Engineer: The target is a hydrophobin from the fungus Dendrothele bispora, possibly just one domain of it, and the binder is a nanobody.

Target sequence: MFNRLSTLVATIALAMAVAKAQCATGSVAECCDTTIDVTTPADPFVEIILRLLGIPASTATGSVGIDCQPGSDCGDPLCCTTAATVNIPILGGLTPVAAGCVPA

Starting nanobody: QVQLVESGGGLVQAGGSLRLSCAASGSVSRILLWGWYRQAPGKQRELVAAINRFGITEYADSVKGRFTLSRDNAKNTVYLQMNSLKPEDTAVYYCNVIPNRQYWGQGTQVTVSS

Predicted structure:
């Protein structure tokens, strides 16, 4: 009953759906509880996060994510050029963050 | 969407007190940070005081001991009690709340005359 052509089409469709969630080279998929756009000039809270990531605020684009997890299974998946866990004292310590984020 | 309504600013003599209020409207669930920033003319906006997601308050060194931040959950409001005001406290004070994204108030002017 199962045609190999029909199986290949279904596999390609599933792979394309997964590829739709795939980020561009150099970016990783993230799901973040909080997302803040980088403005010019950047607001003080965003500047703190960018500094901790080693990103000059003058070159930063996109958005910053806070409380992030790897993956794309969320309501607003992001593609981010940087992701790290940094110590943010005002937030109570080690916080997974992301930067250079655009909608996936 | 969250809207912030700020009140309590004004003109006061040095040594005086003011109480700022910031009421949030709309759905405000988990809050990462809620507090106050200020911006004086020609300066960058700076953090004054904030309550974090653990309910712990942080203050700028320049205001510690003089300013007190508190939160009233029933009214969905934060208050900044500003005592022993100095001319260098003159600025526009902005309320800021960060649930899933950042929201800013329109700002309230505080002017401390010598």
């Amino acid at each position: 009953m199962f045609n190999r052509l029909s199986t290949l089409v279904a596999t390609i469709a599933l792979a394309m759906a997964v590829a739709k969630a795939q980020c561009a080279t150099g970016s990783v998929a993230e799901c973040c509880d909080t997302t803040i756009d980088v403005t010019t000039p950047a607001d003080p809270f965003v500047e703190i996060i960018l500094r901790l990531l080693g990103i000059p605020a003058s070159t930063a684009t996109g958005s910053v994510g806070i409380d992030c997890q790897p993956g794309s299974d969320c309501g607003d998946p992001l593609c981010c050029t940087t992701a790290a866990t940094v110590n943010i004292p005002i937030l109570g310590g080690l916080t997974p963050v992301a930067a250079g984020c655009v909608p996936a | 969407q969250v809207q912030l309504v700020e009140s309590g600013g004004g003109l006061v003599q040095a040594g005086g007190s003011l109480r700022l209020s910031c009421a949030a409207s709309g759905s405000v669930s988990r809050i990462l940070l809620w507090g106050w920033y200020r911006q004086a003319p020609g300066k960058q906006r700076e953090l004054v005081a904030a309550i974090n997601r653990f309910g712990i308050t942080e203050y700028a060194d320049s205001v510690k001991g003089r300013f007190t931040l508190s939160r009233d959950n029933a009214k969905n409001t934060v208050y900044l009690q500003m005592n022993s005001l100095k001319p260098e406290d003159t600025a526009v004070y902005y309320c800021n709340v960060i649930p899933n994204r950042q929201y800013w108030g329109q700002g309230t002017q505080v002017t401390v005359s010598s």

What is the site like?

Analyst: Every structure and outcome here is computed rather than measured, with effects judged by comparing modelled interfaces. The target offers a hydrophobic surface of Pro44, Phe45, Ile90 and Leu91, a strand running from Asp33 to Ile36, and further negative charges at Asp43 and Asp67. All three nanobody CDR loops and some framework residues meet it. Numbering is sequential along each chain, without an antibody scheme.

Engineer: With the starting nanobody as the baseline, what does Leu32→Phe/Arg53→Gly/Glu58→Asp do?

Analyst: Predicted binding is far weaker, so the baseline stays. Originally, binder Leu32 rests against target Thr34, Ile66 and Leu91, and binder Glu58 against target Ile90. Binder Arg53 forms a salt bridge with target Asp67 and hydrogen bonds to Thr95 and the Leu91 backbone. Glycine cannot replace that side chain, but the variant has no reliable placement and no single substitution can be blamed.

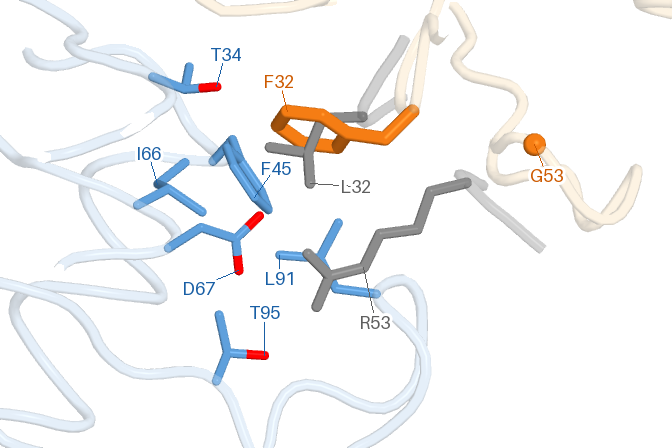
Leu32→Phe and Arg53→Gly near target Thr34, Asp67 and Leu91, with old side chains gray, new ones orange and target residues blue. Each close-up shows one of several predicted models, with close polar atoms joined by dashes; the description keeps to bonds found in a majority of the models.

Engineer: What about Leu32→Lys, in CDR1?

Analyst: It is a better predicted binder and becomes the baseline. Leucine's packing gives way to salt bridges with target Asp33 and Asp67 and a hydrogen bond to Thr34, suggesting that this acidic spot suits a positive charge. Nearby, binder Leu33 gains contact with target Leu91, and binder Ala50 replaces Leu47 against target Ile90. Binder Arg53 loses its salt bridge, and binder Phe54 leaves target Gly92.

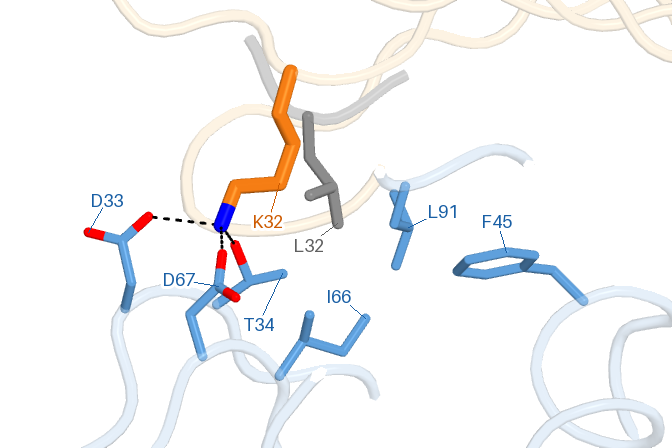
Leu32→Lys among target Asp33, Thr34, Ile66, Asp67 and Leu91.

Engineer: And Asn52→Asp, in CDR2?

Analyst: Predicted binding is about the same, so Asn52 stays. The asparagine hydrogen bonds to the backbone of target Ile90, whereas aspartate lies against Leu91 and bonds to the Gly92 backbone. Among other shifts, binder Arg30 regains a salt bridge with target Asp33 while binder Ala50 loses target Ile90. The gains and losses may cancel.

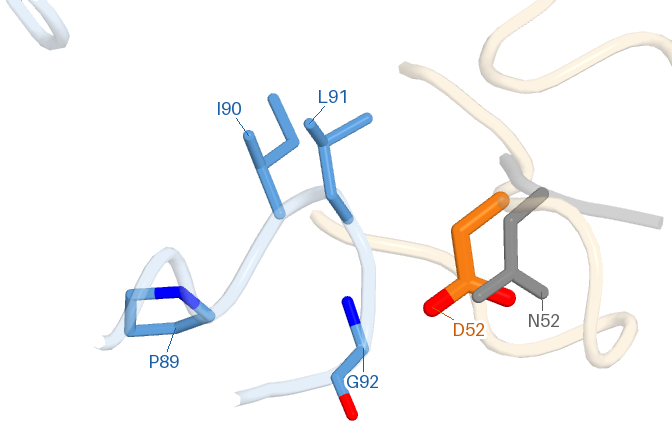
Asn52→Asp beside target Pro89, Ile90, Leu91 and Gly92.

Engineer: How does Ile56→Leu fare?

Analyst: It is predicted to be harmless, but brings no gain and is not kept. Isoleucine only grazes target Pro89 and Ile90. Leucine sits more fully against Ile90, which apparently adds little.

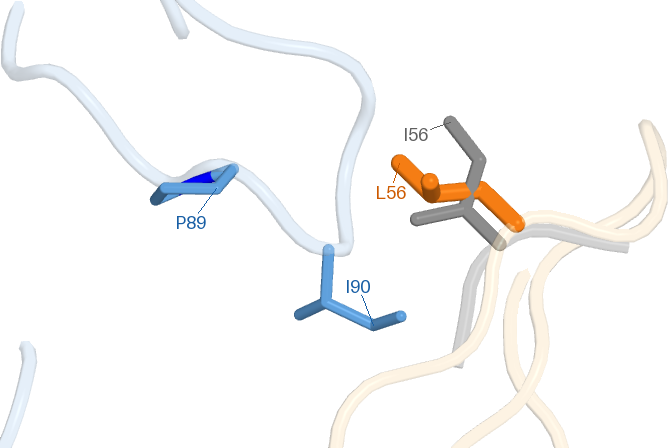
Ile56→Leu beside target Pro89 and Ile90.

Engineer: What happens with Glu58→Arg/Ile98→Phe/Gln102→Asp?

Analyst: The modelled interface deteriorates sharply, and the variant is dropped. In the baseline, binder Glu58 touches target Ile90, binder Ile98 meets target Phe45, and binder Gln102 lies on target Ile36 while hydrogen bonding to Asp43. The variant cannot be placed with confidence. A larger ring might crowd Phe45, or the new aspartate might repel Asp43, but these are guesses.

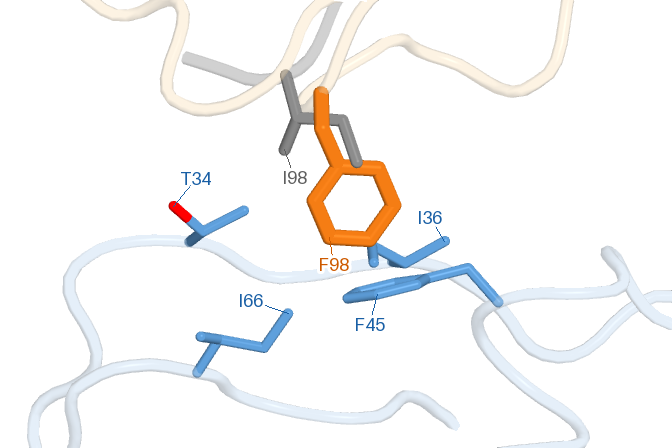
Ile98→Phe near target Thr34, Ile36, Phe45 and Ile66.

Engineer: And with Ala50→Phe/Glu58→Asp/Arg101→Leu?

Analyst: That is a much poorer predicted binder, so the baseline holds. Binder Phe50 touches target Ile90 as alanine did, while the shorter Asp58 hardly reaches it. Binder residue 101 goes from skimming target Thr34 and Thr35 to leaning on Ile36 and Asp43. Meanwhile, binder Lys32, Pro99 and Asn100 lose their hydrogen bonds to those threonines. CDR3 may be pulled off the strand, though the responsible substitution is unclear.

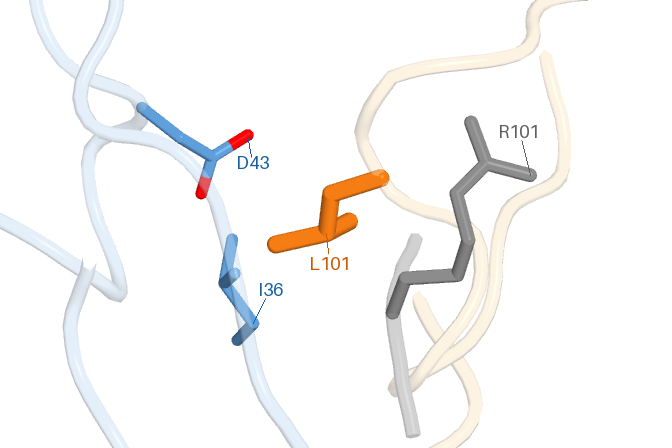
Arg101→Leu near target Ile36 and Asp43, with the old binder laid onto the new pose.

Engineer: What does Pro99→Lys do in CDR3?

Analyst: Predicted binding is stronger, and Lys99 joins Lys32 in the baseline. The contacts do not explain why: the backbone hydrogen bond to target Thr34 persists, and binder Lys32 actually loses its bond to that residue. A freer backbone or extra positive charge near an acidic target might contribute.

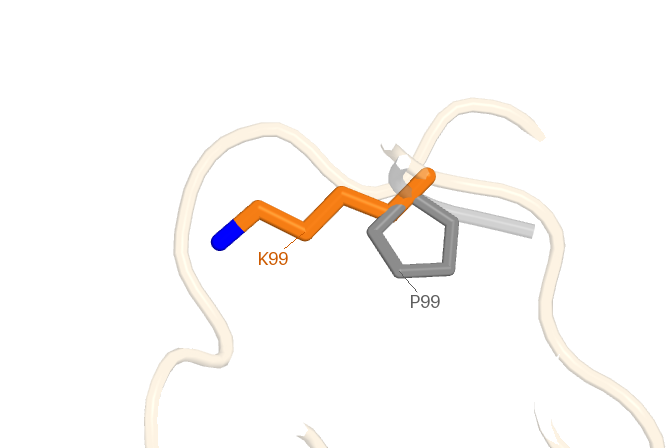
Pro99→Lys, with no target residue close enough to draw.

Engineer: How about Phe54→Tyr?

Analyst: It is about level by the score and is not adopted. Neither ring keeps a lasting contact with the target here, so the added hydroxyl seems to have little to act on.

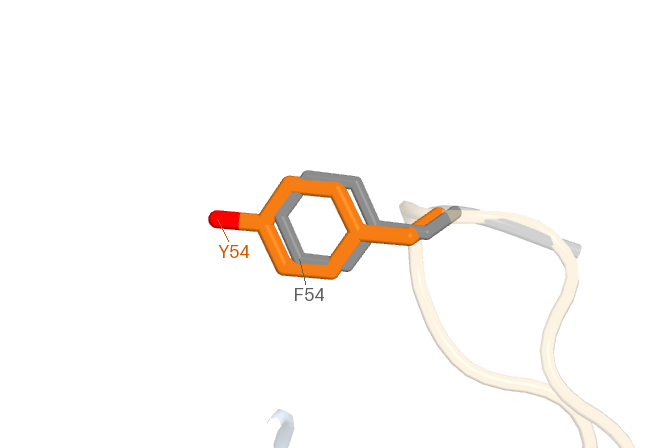
Phe54→Tyr, with no target residue near enough to show.

Engineer: And Leu33→Phe?

Analyst: That is predicted to be harmful, so leucine stays. Both side chains nestle against target Phe45, Ile90 and Leu91, and the contacts alone give no reason. The larger, stiffer ring may fit that space less comfortably.

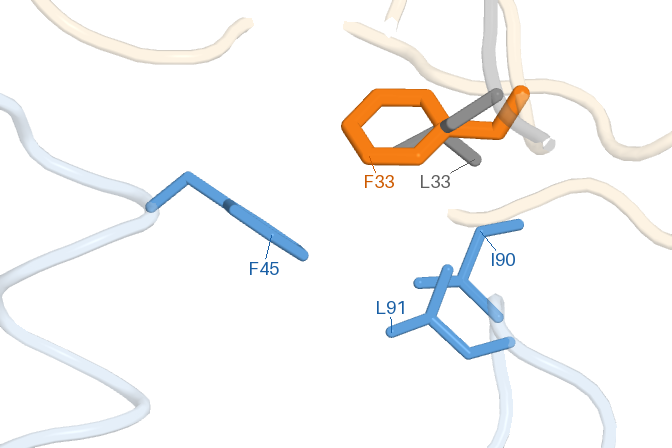
Leu33→Phe against target Phe45, Ile90 and Leu91.

Engineer: What does the reversal Lys32→Leu show?

Analyst: Predicted binding is far weaker, and lysine is retained. The salt bridges to target Asp33 and Asp67 vanish, leaving leucine with only Leu91 to lean on. This supports the inference that charge pairing matters more here than hydrophobic contact.

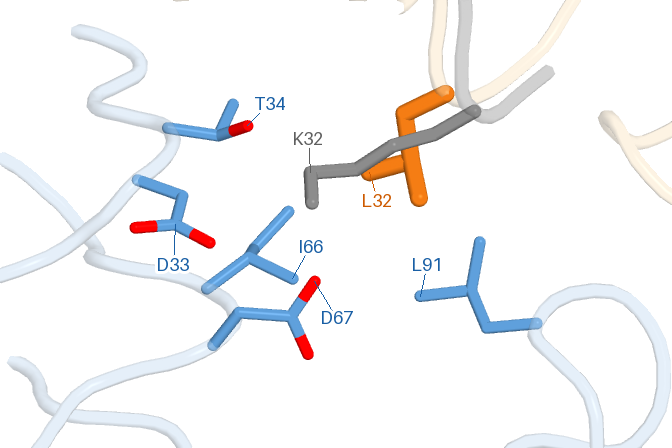
Lys32→Leu among target Asp33, Thr34, Asp67 and Leu91.

Engineer: How does Ile56→Gly/Lys99→Leu/Gln102→Arg compare?

Analyst: It is inferior by the score and is set aside. Binder Gly56 gives up a faint touch on target Ile90, and binder Leu99 keeps the backbone bond to target Thr34. Binder Arg102 turns glutamine's hydrogen bond with target Asp43 into a salt bridge and lies against Ile36 and Phe45, while binder Leu33 loses Phase45 contact. This variant cannot separate those effects.

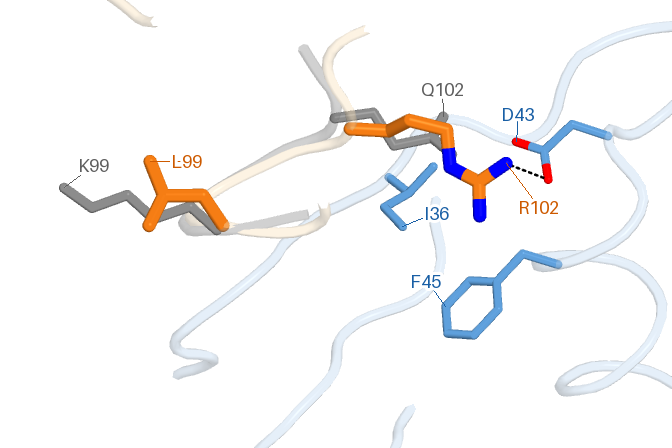
Gln102→Arg and Lys99→Leu with target Ile36, Asp43 and Phe45.

Engineer: What about Thr57→Phe?

Analyst: It is a poorer predicted binder, so threonine remains. Either residue merely brushes target Ile90, leaving the decline unexplained by contacts.

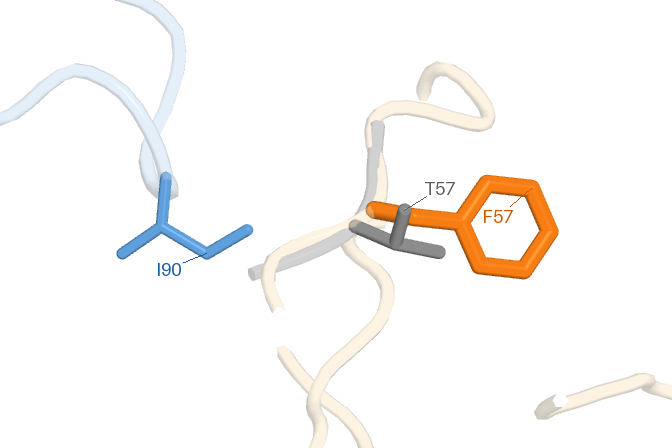
Thr57→Phe near target Ile90.

Engineer: And Lys32→Tyr?

Analyst: The modelled interface deteriorates severely, and Lys32 stays. No dependable arrangement of the complex emerges. Like leucine, tyrosine has no positive charge for target Asp33 and Asp67, which probably matters, and its bulk may also interfere.

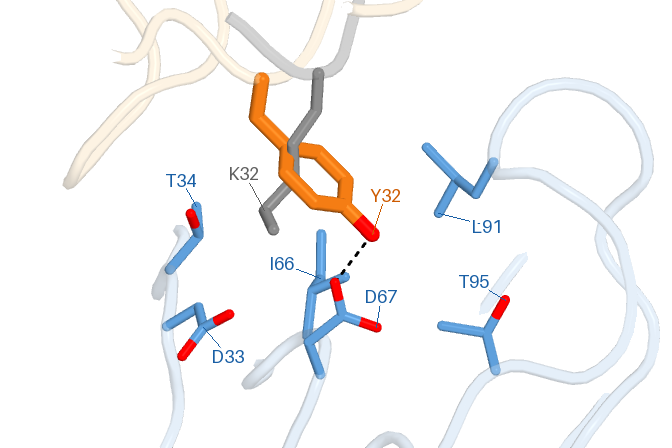
Lys32→Tyr among target Asp33, Thr34, Ile66 and Asp67.

Engineer: What comes of Glu58→Leu/Asn100→Asp/Gln102→Arg?

Analyst: Predicted binding is weaker, and none is carried forward. Binder residue 58 still touches target Ile90, and residue 100 keeps its backbone bond with target Thr35. The visible change is at binder Arg102, which pairs with target Asp43 but leaves Ile36, although that does not establish the cause.

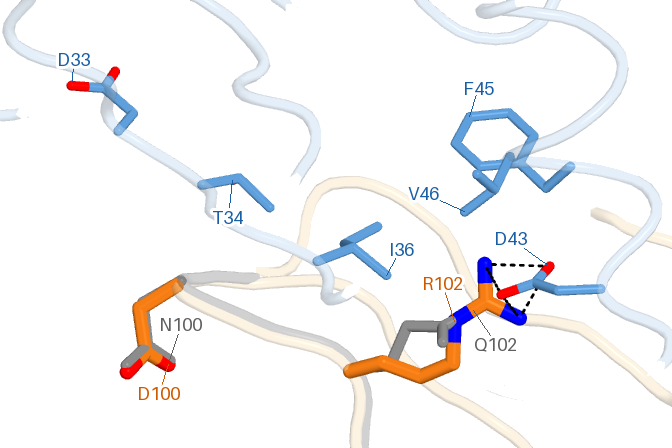
Gln102→Arg and Asn100→Asp with target Asp33, Thr34, Ile36, Asp43 and Phe45.

Engineer: What does Gln102→Arg do alone?

Analyst: It is predicted to be very harmful, so glutamine is kept. Arginine gains a salt bridge with target Asp43 but gives up the packing against Ile36. Glutamine's shorter, neutral side chain seems to fit better. Losing Ile36 may not be the whole reason, since an earlier arginine variant keeps that contact and still falls behind.

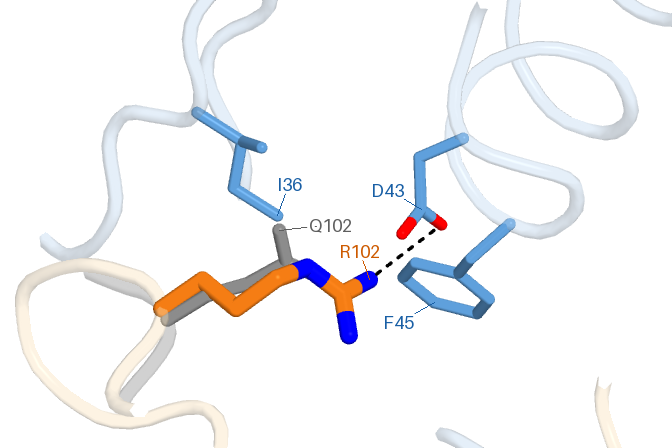
Gln102→Arg beside target Ile36, Asp43 and Phe45.

Engineer: How does Asn100→Gln fare?

Analyst: Predicted binding is essentially unchanged, as is the baseline. Both residues hydrogen bond to target Thr35 backbone to backbone, so side-chain length probably matters little.

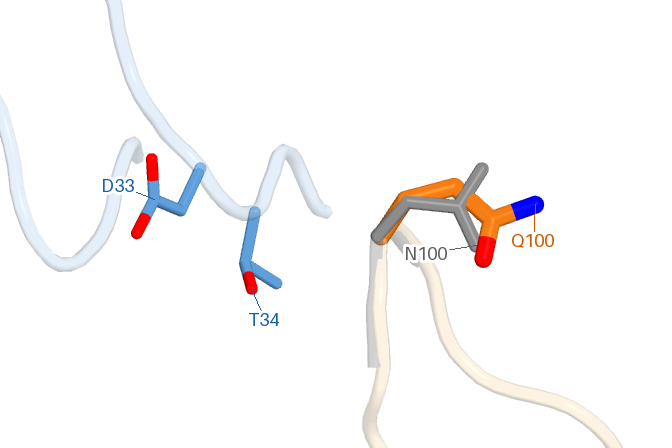
Asn100→Gln near target Asp33 and Thr34.

Engineer: And Asn100→Asp?

Analyst: It too is predicted to be harmless, without being adopted. The same backbone bond to target Thr35 survives the negative charge. This substitution is therefore an unlikely culprit in the earlier combination.

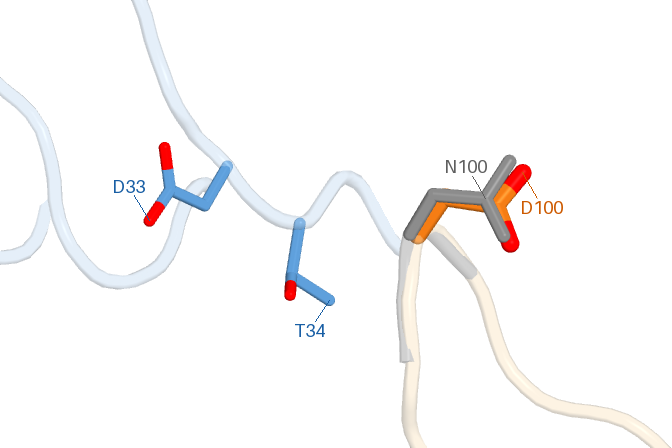
Asn100→Asp near target Asp33 and Thr34.

Engineer: What about Leu33→Ser/Phe54→Tyr/Ile56→Gly?

Analyst: The modelled interface improves, and all three enter the baseline. Binder Ser33 trades packing against target Phe45, Ile90 and Leu91 for a hydrogen bond to the Ile90 backbone. Binder Tyr54 now reaches target Gly92, while Gly56 makes no lasting contact. Binder Asn52 moves its hydrogen bond from the backbone of target Ile90 to that of Pro89 and touches Leu91, and binder Arg45 meets target Pro44. Smaller side chains may let the loops settle differently, but no substitution earns the credit alone.

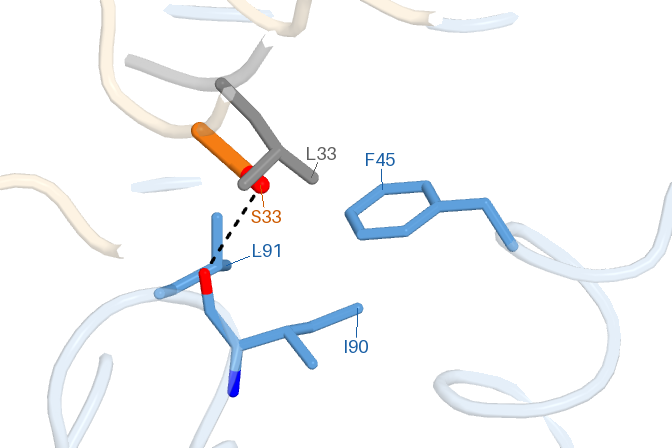
Leu33→Ser beside target Phe45, Ile90 and Leu91.

Engineer: Which design is best overall?

Analyst: The one carrying Leu32→Lys/Leu33→Ser/Phe54→Tyr/Ile56→Gly/Pro99→Lys. It is a far better predicted binder than the start, with a confidently modelled interface.

Final sequence: QVQLVESGGGLVQAGGSLRLSCAASGSVSRIKSWGWYRQAPGKQRELVAAINRYGGTEYADSVKGRFTLSRDNAKNTVYLQMNSLKPEDTAVYYCNVIKNRQYWGQGTQVTVSS

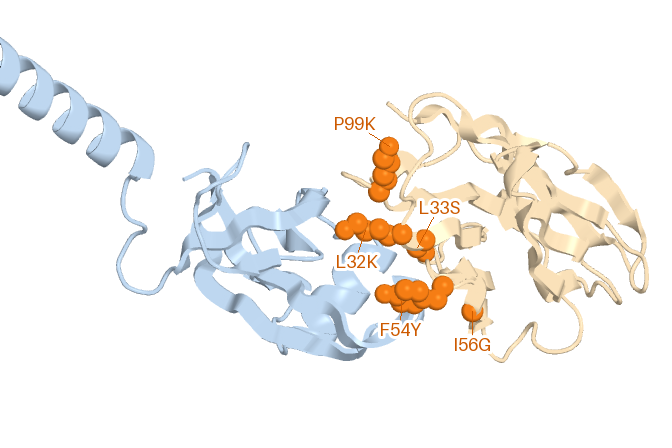
The whole final complex, with the target pale blue, the binder pale orange and side chains that differ from the start as orange spheres.

Engineer: So what does this target want from a binder?

Analyst: The predictions most clearly favor lysine at binder position 32, pairing with target Asp33 and Asp67, and glutamine at 102, spanning target Ile36 and Asp43. Binder Arg53 also pairs with Asp67. Binder positions 99 and 100 hold target Thr34 and Thr35 through the backbone, with lysine preferred over proline at 99, and asparagine, glutamine or aspartate tolerated at 100.

On the hydrophobic surface, binder Ile98 covers target Phe45, and framework Tyr37 and Arg45 cover target Pro44. Binder Ala50, Asn52 and Glu58 line the target stretch from Pro89 to Gly92, where binder Ser33, Tyr54 and Gly56 are favored as a set and small polar side chains can bond to the target backbone.

The predictions argue against leucine or tyrosine at binder position 32, phenylalanine at 33 or 57, and probably anything that draws CDR3 off the target strand. They also disfavor arginine at 102, despite the salt bridge it makes.